A methionine on a strand of the target, a DUF3343 domain-containing protein from Clostridium, lay against side chains from both CDR1 and CDR3 of the starting nanobody. All structures here were computed, and the effect of each mutation was judged from the predicted interface, not measured.

Target: MDKYYILVFNNTHEAMKAESVCKSEKIKPTMMPTPSYITKSCGISLKVDEIQFKNVKELINNEKFTIKSIYLKDKTSYCEVSI

Starting nanobody: EVQLVESGGGLVQAGDSLRLSCTASGRIIGIKLMAWFRQAPGKEREFVSVIFWEVGFTDYADSVRGRFSISADSAKNTVYLQMNSLKPEDTAVYYCAVYGQTSGDGDDPGDVEFHWGQGTQVTVSS

Predicted structure:
Amino acid sequence: MDKYYILVFNNTHEAMKAESVCKSEKIKPTMMPTPSYITKSCGISLKVDEIQFKNVKELINNEKFTIKSIYLKDKTSYCEVSI
Amino acid sequence: EVQLVESGGGLVQAGDSLRLSCTASGRIIGIKLMAWFRQAPGKEREFVSVIFWEVGFTDYADSVRGRFSISADSAKNTVYLQMNSLKPEDTAVYYCAVYGQTSGDGDDPGDVEFHWGQGTQVTVSS
């Protein structure tokens, strides 16, 4: 599948915390530069595979790490999503 | 094995500048980013600055923004942290970190992860 989710953060500290929390729960996100089409953020983002996103949603809902927004990337298209 | 060698630390006075260097060596494949962290006595290690290798994106902790500048020399596998207008509160051990994959053996396919240096002491006296 070419689909994946991009977690966007307010700052790099929050991105680092989220990566650490995910790894401690056996989730393997990948740090990436925030895509240029997300114009109001020049930070670090986390890439999360579609399969793992359900588990990440549970961590966000139960865990107190902060995100700014979430995008779904599908080939050449993208959209912001709500959880 | 990845080896990260920090240098450039020392004892300086408030208002002085220092330039830290960190050189990555060994079998790192596909460096994604390099970062600086610091740990003051009795405190948790905190983020200082980051640079994304390929795109040149940089960011800073609020406490150092405007005073510190990160740069890289990819030909030398080296990242620098220019620290200006140093304050006593900048006193800490500064750690270099590389987010990348090692060329390795065995059952682990080599996830991208942080690799840490041994640290260099920066002491700022008033």

Numbering runs sequentially along each chain, not by an antibody scheme. The methionine was target M31, covered by binder L33, Y99 and F114. In CDR2, V50, F52, V55 and F57 spread over target M32, P33, G43 and I44. Framework residues F37 and F47 met M16 and T12 on a target helix, which also carried the charged E19 and K23. Each step mutated the best design so far, called the incumbent.

Step 1 introduced L33F/F52R/Y99H/F114V and ranked worse, leaving the starting design as the incumbent. The variant could not be placed reliably on the target. It altered the side chains around target M31 and put a charged arginine where phenylalanine had covered nonpolar M32, P33 and I44. Either change could have been unfavorable.

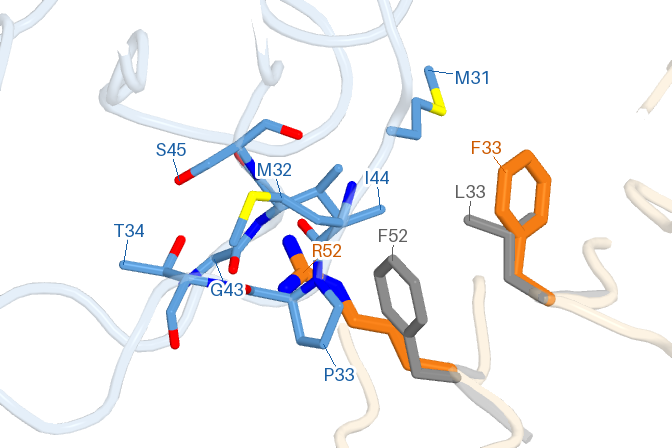
Binder F52R and L33F are overlaid on the earlier pose near target M31, M32, P33 and I44, with old side chains gray, new ones orange and target residues blue. The close-ups each come from a single predicted structure, whose polar contacts are dashed; the text follows the consensus of the predictions, so the two can differ.

Step 2, F52M, gave a predicted gain and became the incumbent. In CDR2, methionine touched target M32, P33 and I44, just as phenylalanine had. Target M16 meanwhile exchanged its contact with binder F37 for contacts with F47 and V50. A flexible, unbranched side chain may have covered the same nonpolar patch while letting its neighbors settle more comfortably.

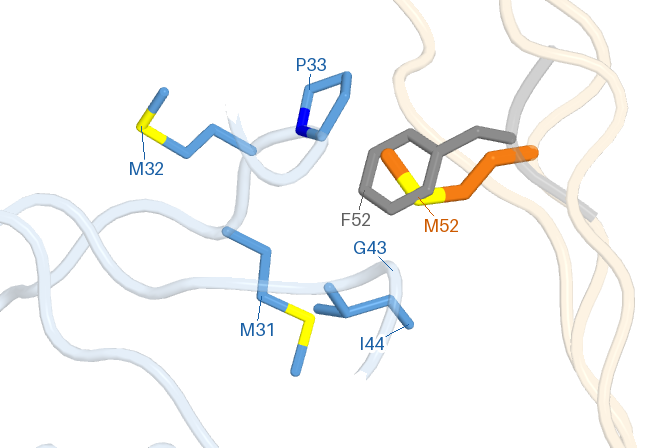
Binder F52M is shown with target M31, M32, P33, G43 and I44.

In step 3, V112Y/E113D ranked higher, and both CDR3 mutations were kept. Binder E113 had only grazed target K23, whereas the shorter aspartate formed a salt bridge with it, despite lying near the like-charged E19. Tyrosine, like valine, merely brushed target T30, and binder D111 lost its salt bridge to K28. The new charge pair is a plausible cause, although neither mutation was tested alone.

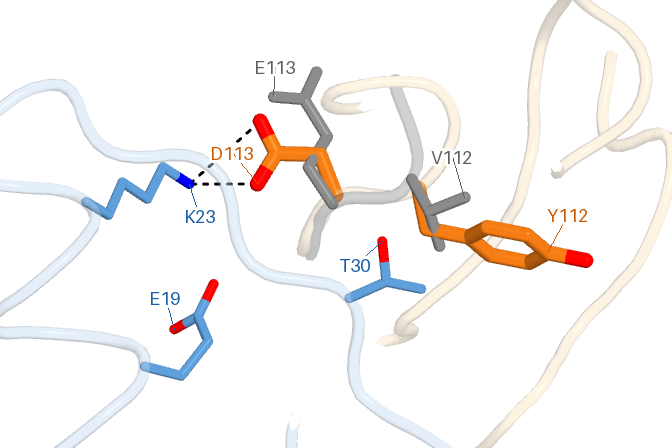
Binder E113D and V112Y appear beside target E19, K23 and T30.

Step 4 combined K32I/V50P/Q101R/D107G, ranked better and supplied the next incumbent. Proline kept valine's contacts with target M16 and I44 and added T12, while binder Y112 settled against T30. In CDR1, I32 gave up the lysine's hydrogen bond to the target M31 backbone, and in CDR3 neither R101 nor G107 made a lasting contact. Closer packing may have helped, but the credit cannot be divided.

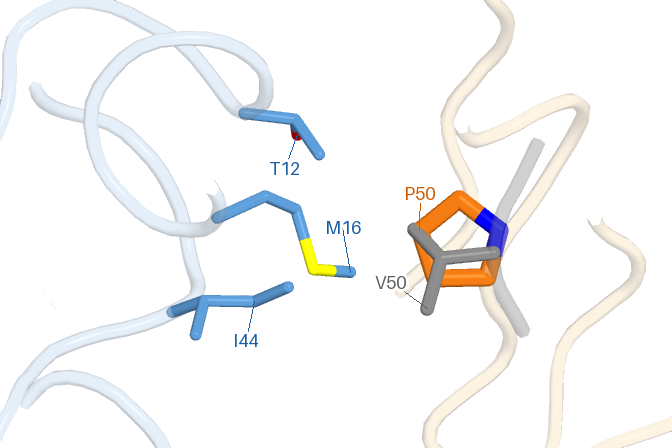
Target T12, M16 and I44 are drawn around binder V50P.

Step 5, L33Y/F114M, brought a large predicted loss and was discarded. Binder L33 had lain at the edge of target M31 and I44, and F114 had rested against E19 and M31. No dependable binding geometry emerged, so crowding by the tyrosine and loss of the flat ring at 114 remained only possible explanations.

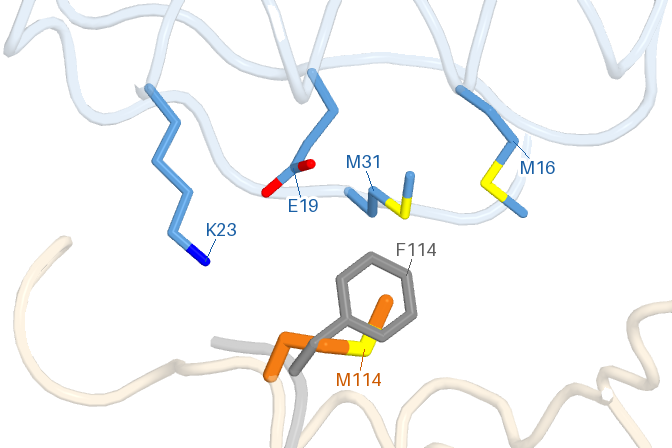
Binder F114M is overlaid on the earlier pose beside target M16, E19, K23 and M31.

With M52V/P109L/Y112R/D113E, step 6 ranked far lower. The incumbent used these positions to reach target P33 and I44, K28, T30 and K23, respectively, and the variant's placement was uncertain. Valine may have been too short to replace methionine, but the simultaneous changes in CDR3 obscured the cause.

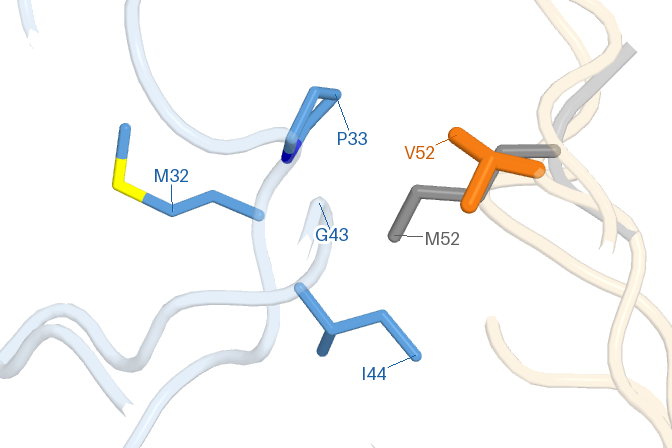
Binder M52V is superimposed on the earlier pose with target M32, P33, G43 and I44.

Step 7 made the single mutation V55T, which was predicted to be severely damaging. Valine in CDR2 had leaned on the ring of target P33. Threonine held no stable contact, and binder F37 also lost a contact with M16 that it had by then regained. Because threonine is about the size of valine but replaces a methyl with a hydroxyl, the result suggests that this position needed a nonpolar surface.

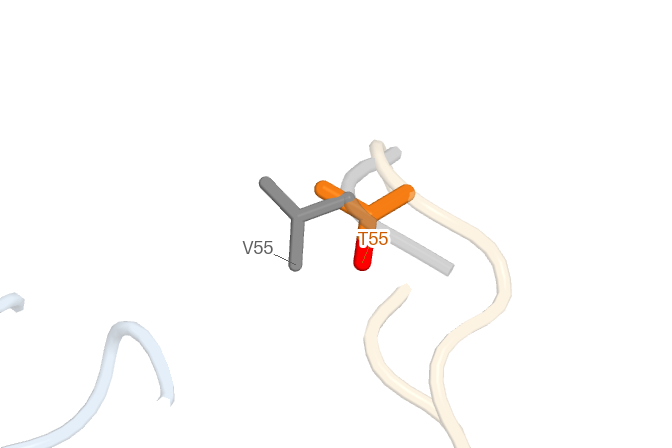
Binder V55T is shown with the old binder laid onto the new pose and no target residue close enough to draw.

In step 8, I32V/L33F/Y99Q/G110P ranked far worse. Binder I32, L33 and G110 had touched the target only lightly, but Y99 had both packed against target M31 and hydrogen-bonded to its backbone. Losing that dual interaction is a reasonable suspect, though the modelled complex was too uncertain to confirm it.

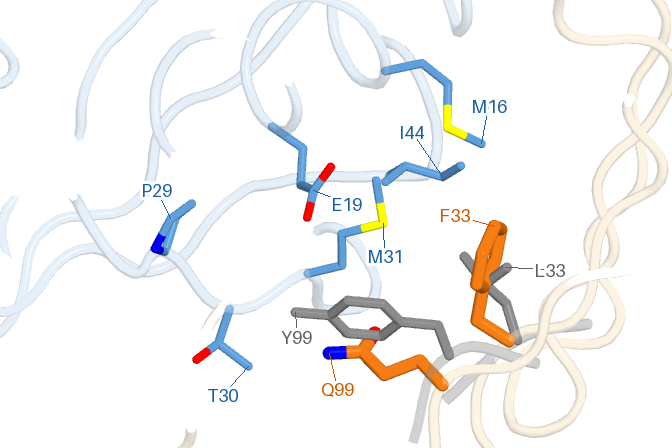
Binder Y99Q and L33F are overlaid on the earlier pose near target M16, T30, M31 and I44.

Step 9 tried V55I/F57L/Y99W/G110N, and the predicted loss was large. In the incumbent, V55 met target P33, F57 covered G43 and I44, and Y99 engaged M31. The variant had no trustworthy pose. Although the replacements at 55, 57 and 99 stayed largely nonpolar, they changed shape and removed the tyrosine hydroxyl, so hydrophobic character alone may not have sufficed.

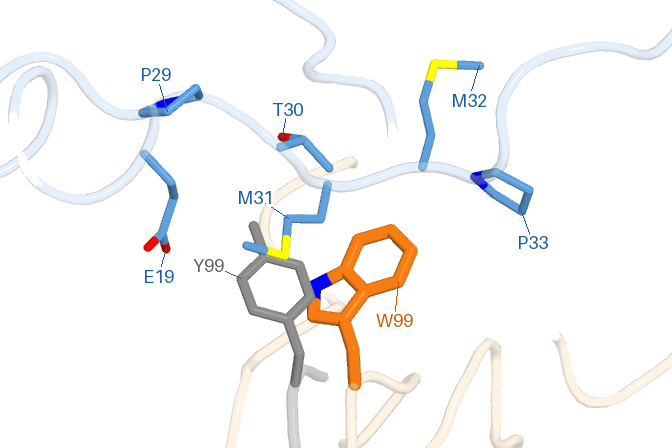
Binder Y99W appears with target E19 and the stretch from P29 to P33.

L33V/Y99T/G110V/D113G, in step 10, also ranked far below the incumbent. It removed both the aromatic ring beside target M31 and the carboxylate paired with K23. The smaller replacements probably could not supply those interactions, but no reliable arrangement was available to inspect.

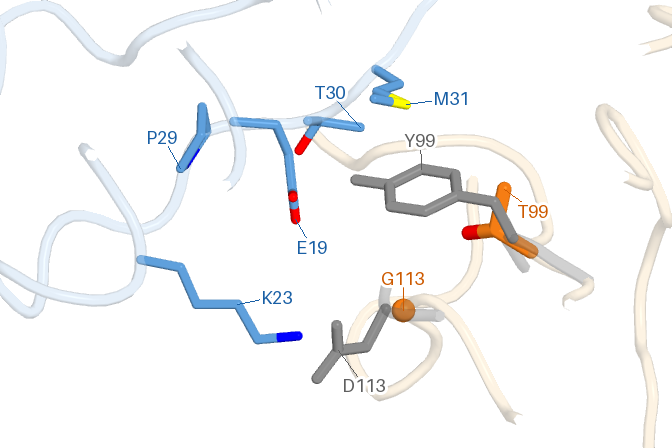
Binder Y99T and D113G are set on the earlier pose near target E19, K23, T30 and M31.

Step 11 restored two starting residues with P50V/M52F and ranked far worse. Valine retained target I44 but lost T12 and M16, while phenylalanine added M31 and M32. Other contacts appeared, including a hydrogen bond from binder D59 to the G43 backbone, but binder F47 left H13 and M16, and V55 left P33. The rigid ring may have shifted the interface unfavorably, in keeping with step 2.

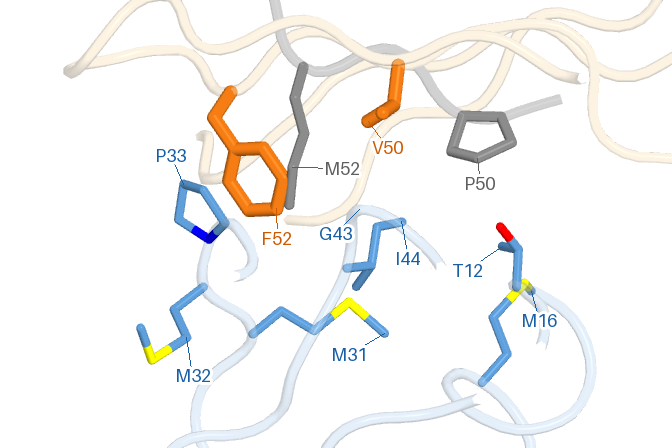
Binder M52F and P50V are shown among target T12, M16, M31, M32, P33 and I44.

Step 12, F114W, was predicted to be tolerated, with no clear change in rank, and F114 stayed. Tryptophan kept the contact with target M31 and traded E19 for M16, while binder P109 reached D49. This CDR3 position apparently had room for a larger aromatic ring but drew no benefit from it.

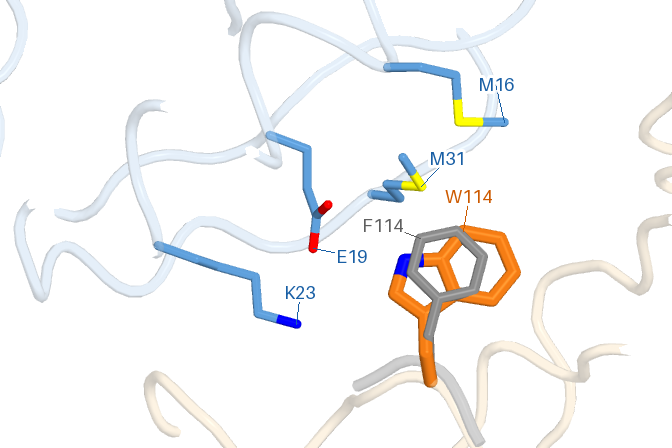
Target M16, E19, K23 and M31 are drawn beside binder F114W.

In step 13, G100A left the ranking essentially unchanged and was not adopted. Neither residue at this CDR3 position made sustained contact with the target. Binder I32 moved onto M31, and P109 exchanged K28 for Q52, adjustments with no evident net effect.

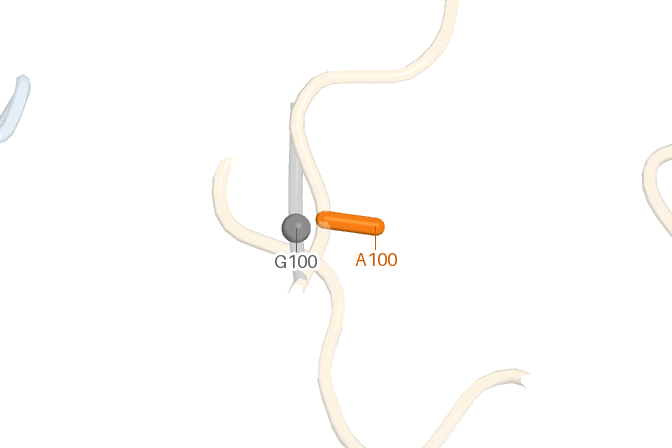
Binder G100A is shown with no target residue near enough to draw.

Step 14 introduced P50K/F57L/D59G/G110D and was predicted to be highly damaging. Binder P50 had sat among target T12, M16 and I44, F57 had covered G43 and I44, and D59 had hydrogen-bonded to T12. The variant's position could not be resolved. A lysine in largely nonpolar surroundings could have been costly, as could the missing ring or hydrogen bond.

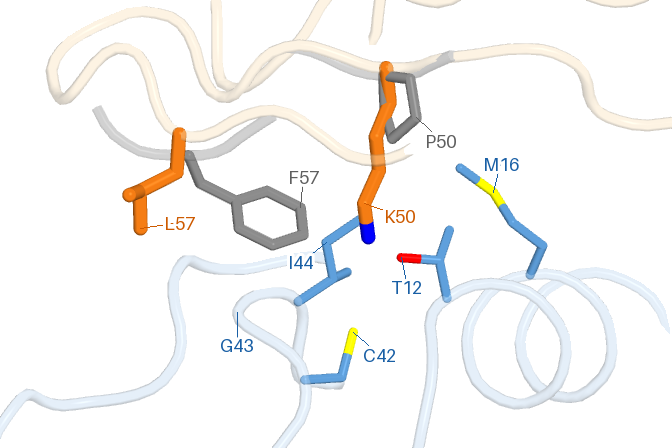
Binder P50K and F57L are overlaid on the earlier pose with target T12, M16, C42, G43 and I44.

Step 15, G30S, ranked about level with the incumbent, which was retained. This CDR1 position had no persistent target contact before or after, which probably explains why a small polar side chain made little difference.

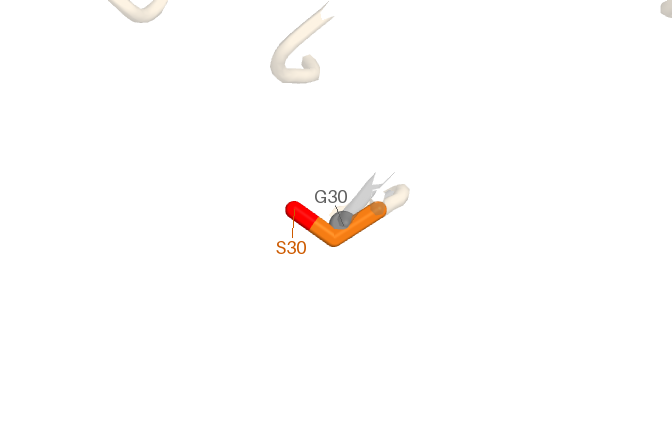
Binder G30S appears without any target residue in drawing range.

Step 16 tested P50V/P109V, a pair predicted to be neutral and not carried forward. V50 kept target M16 and I44 but lost T12. V109 lost contact with target K28, while binder D111 regained its salt bridge there and M52 reached M32. Tolerance of valine at 50 here pointed toward M52F as the main liability in step 11, although compensation by P109V could not be excluded.

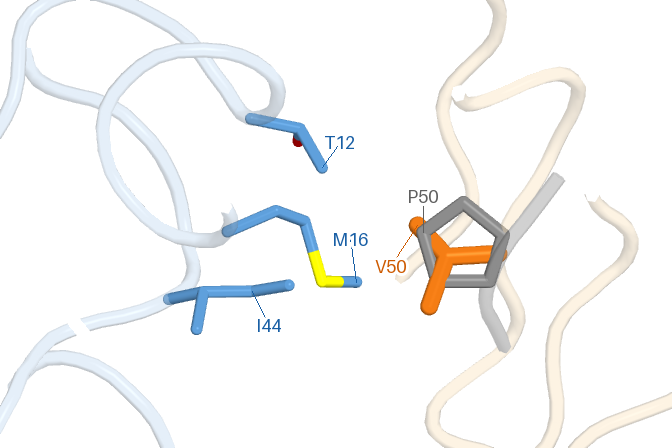
Binder P50V is shown against target T12, M16 and I44.

In step 17, G110L/D113L produced a large predicted loss. Binder G110 had only skimmed target K28, whereas D113 had paired with K23, and the variant found no convincing pose. Leucine cannot form that salt bridge, and replacing glycine may also have restricted the shape of CDR3.

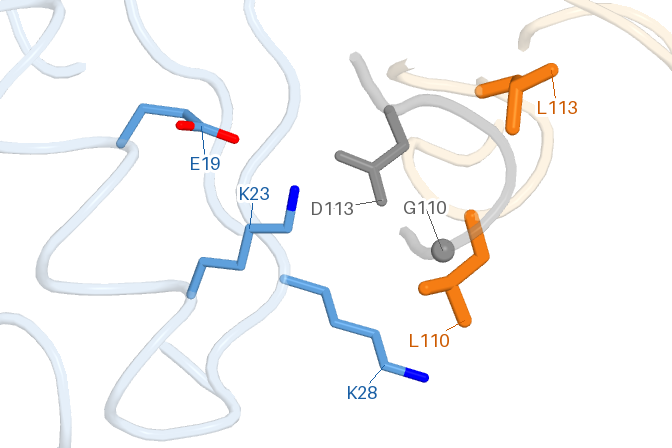
Binder D113L and G110L are superimposed on the earlier pose near target E19, K23 and K28.

Step 18, I32L/P50L/Y99A/Y112F, ranked far lower as well, and its docking was uncertain. Alanine removed the ring and hydroxyl with which Y99 could engage target M31, and leucine at 50 added bulk beside T12, M16 and I44. Neither effect could be separated from the milder changes at 32 and 112.

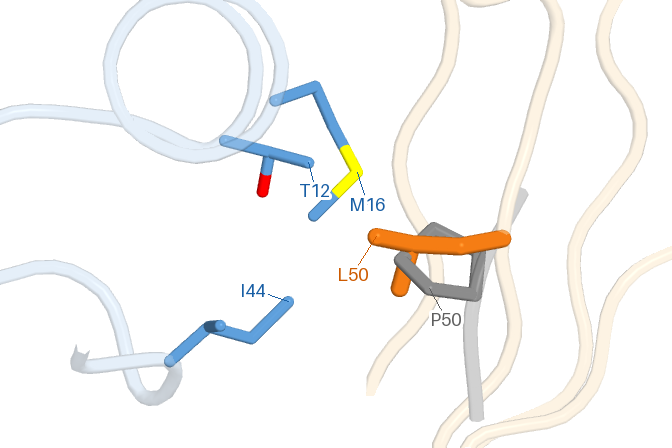
Binder P50L is drawn with target T12, M16 and I44.

The best design overall was therefore the product of step 4. It carried K32I/V50P/F52M/Q101R/D107G/V112Y/E113D, ranked far better than the start and had a confidently predicted interface.

Final nanobody: EVQLVESGGGLVQAGDSLRLSCTASGRIIGIILMAWFRQAPGKEREFVSPIMWEVGFTDYADSVRGRFSISADSAKNTVYLQMNSLKPEDTAVYYCAVYGRTSGDGGDPGDYDFHWGQGTQVTVSS

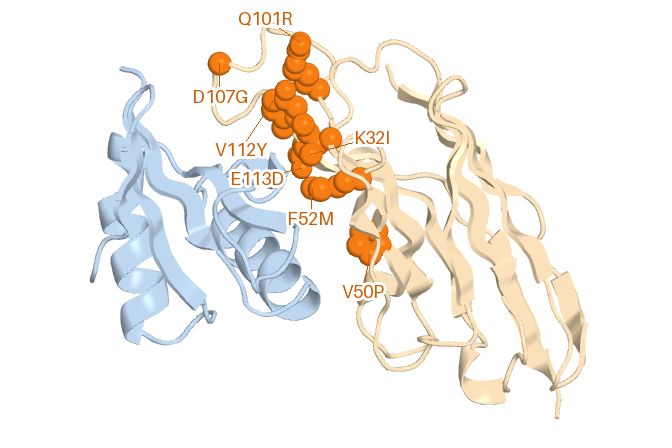
The whole final complex shows the target in pale blue and the binder in pale orange, with side chains that differ from the start as orange spheres.

Against this target, the predictions favored closely fitted nonpolar packing supported by a few polar interactions. The clearest evidence concerned CDR2, where single mutations favored flexible methionine over phenylalanine at 52, against target P33 and I44, and valine over threonine at 55, against P33. Compact proline or valine suited position 50. In the best model, binder F37 and F47 covered the target helix around M16, F57 lay over G43 and I44, and D59 hydrogen-bonded to T12.

In CDR3, the favored arrangement set tyrosine at 99 and phenylalanine or tryptophan at 114 against target M31, with Y112 on T30 and D113 paired with K23. The predictions argued against a polar side chain at 55 and a return to phenylalanine at 52. They also counseled caution in replacing binder L33, F57, Y99, G110 or D113, although those warnings came only from combined mutations.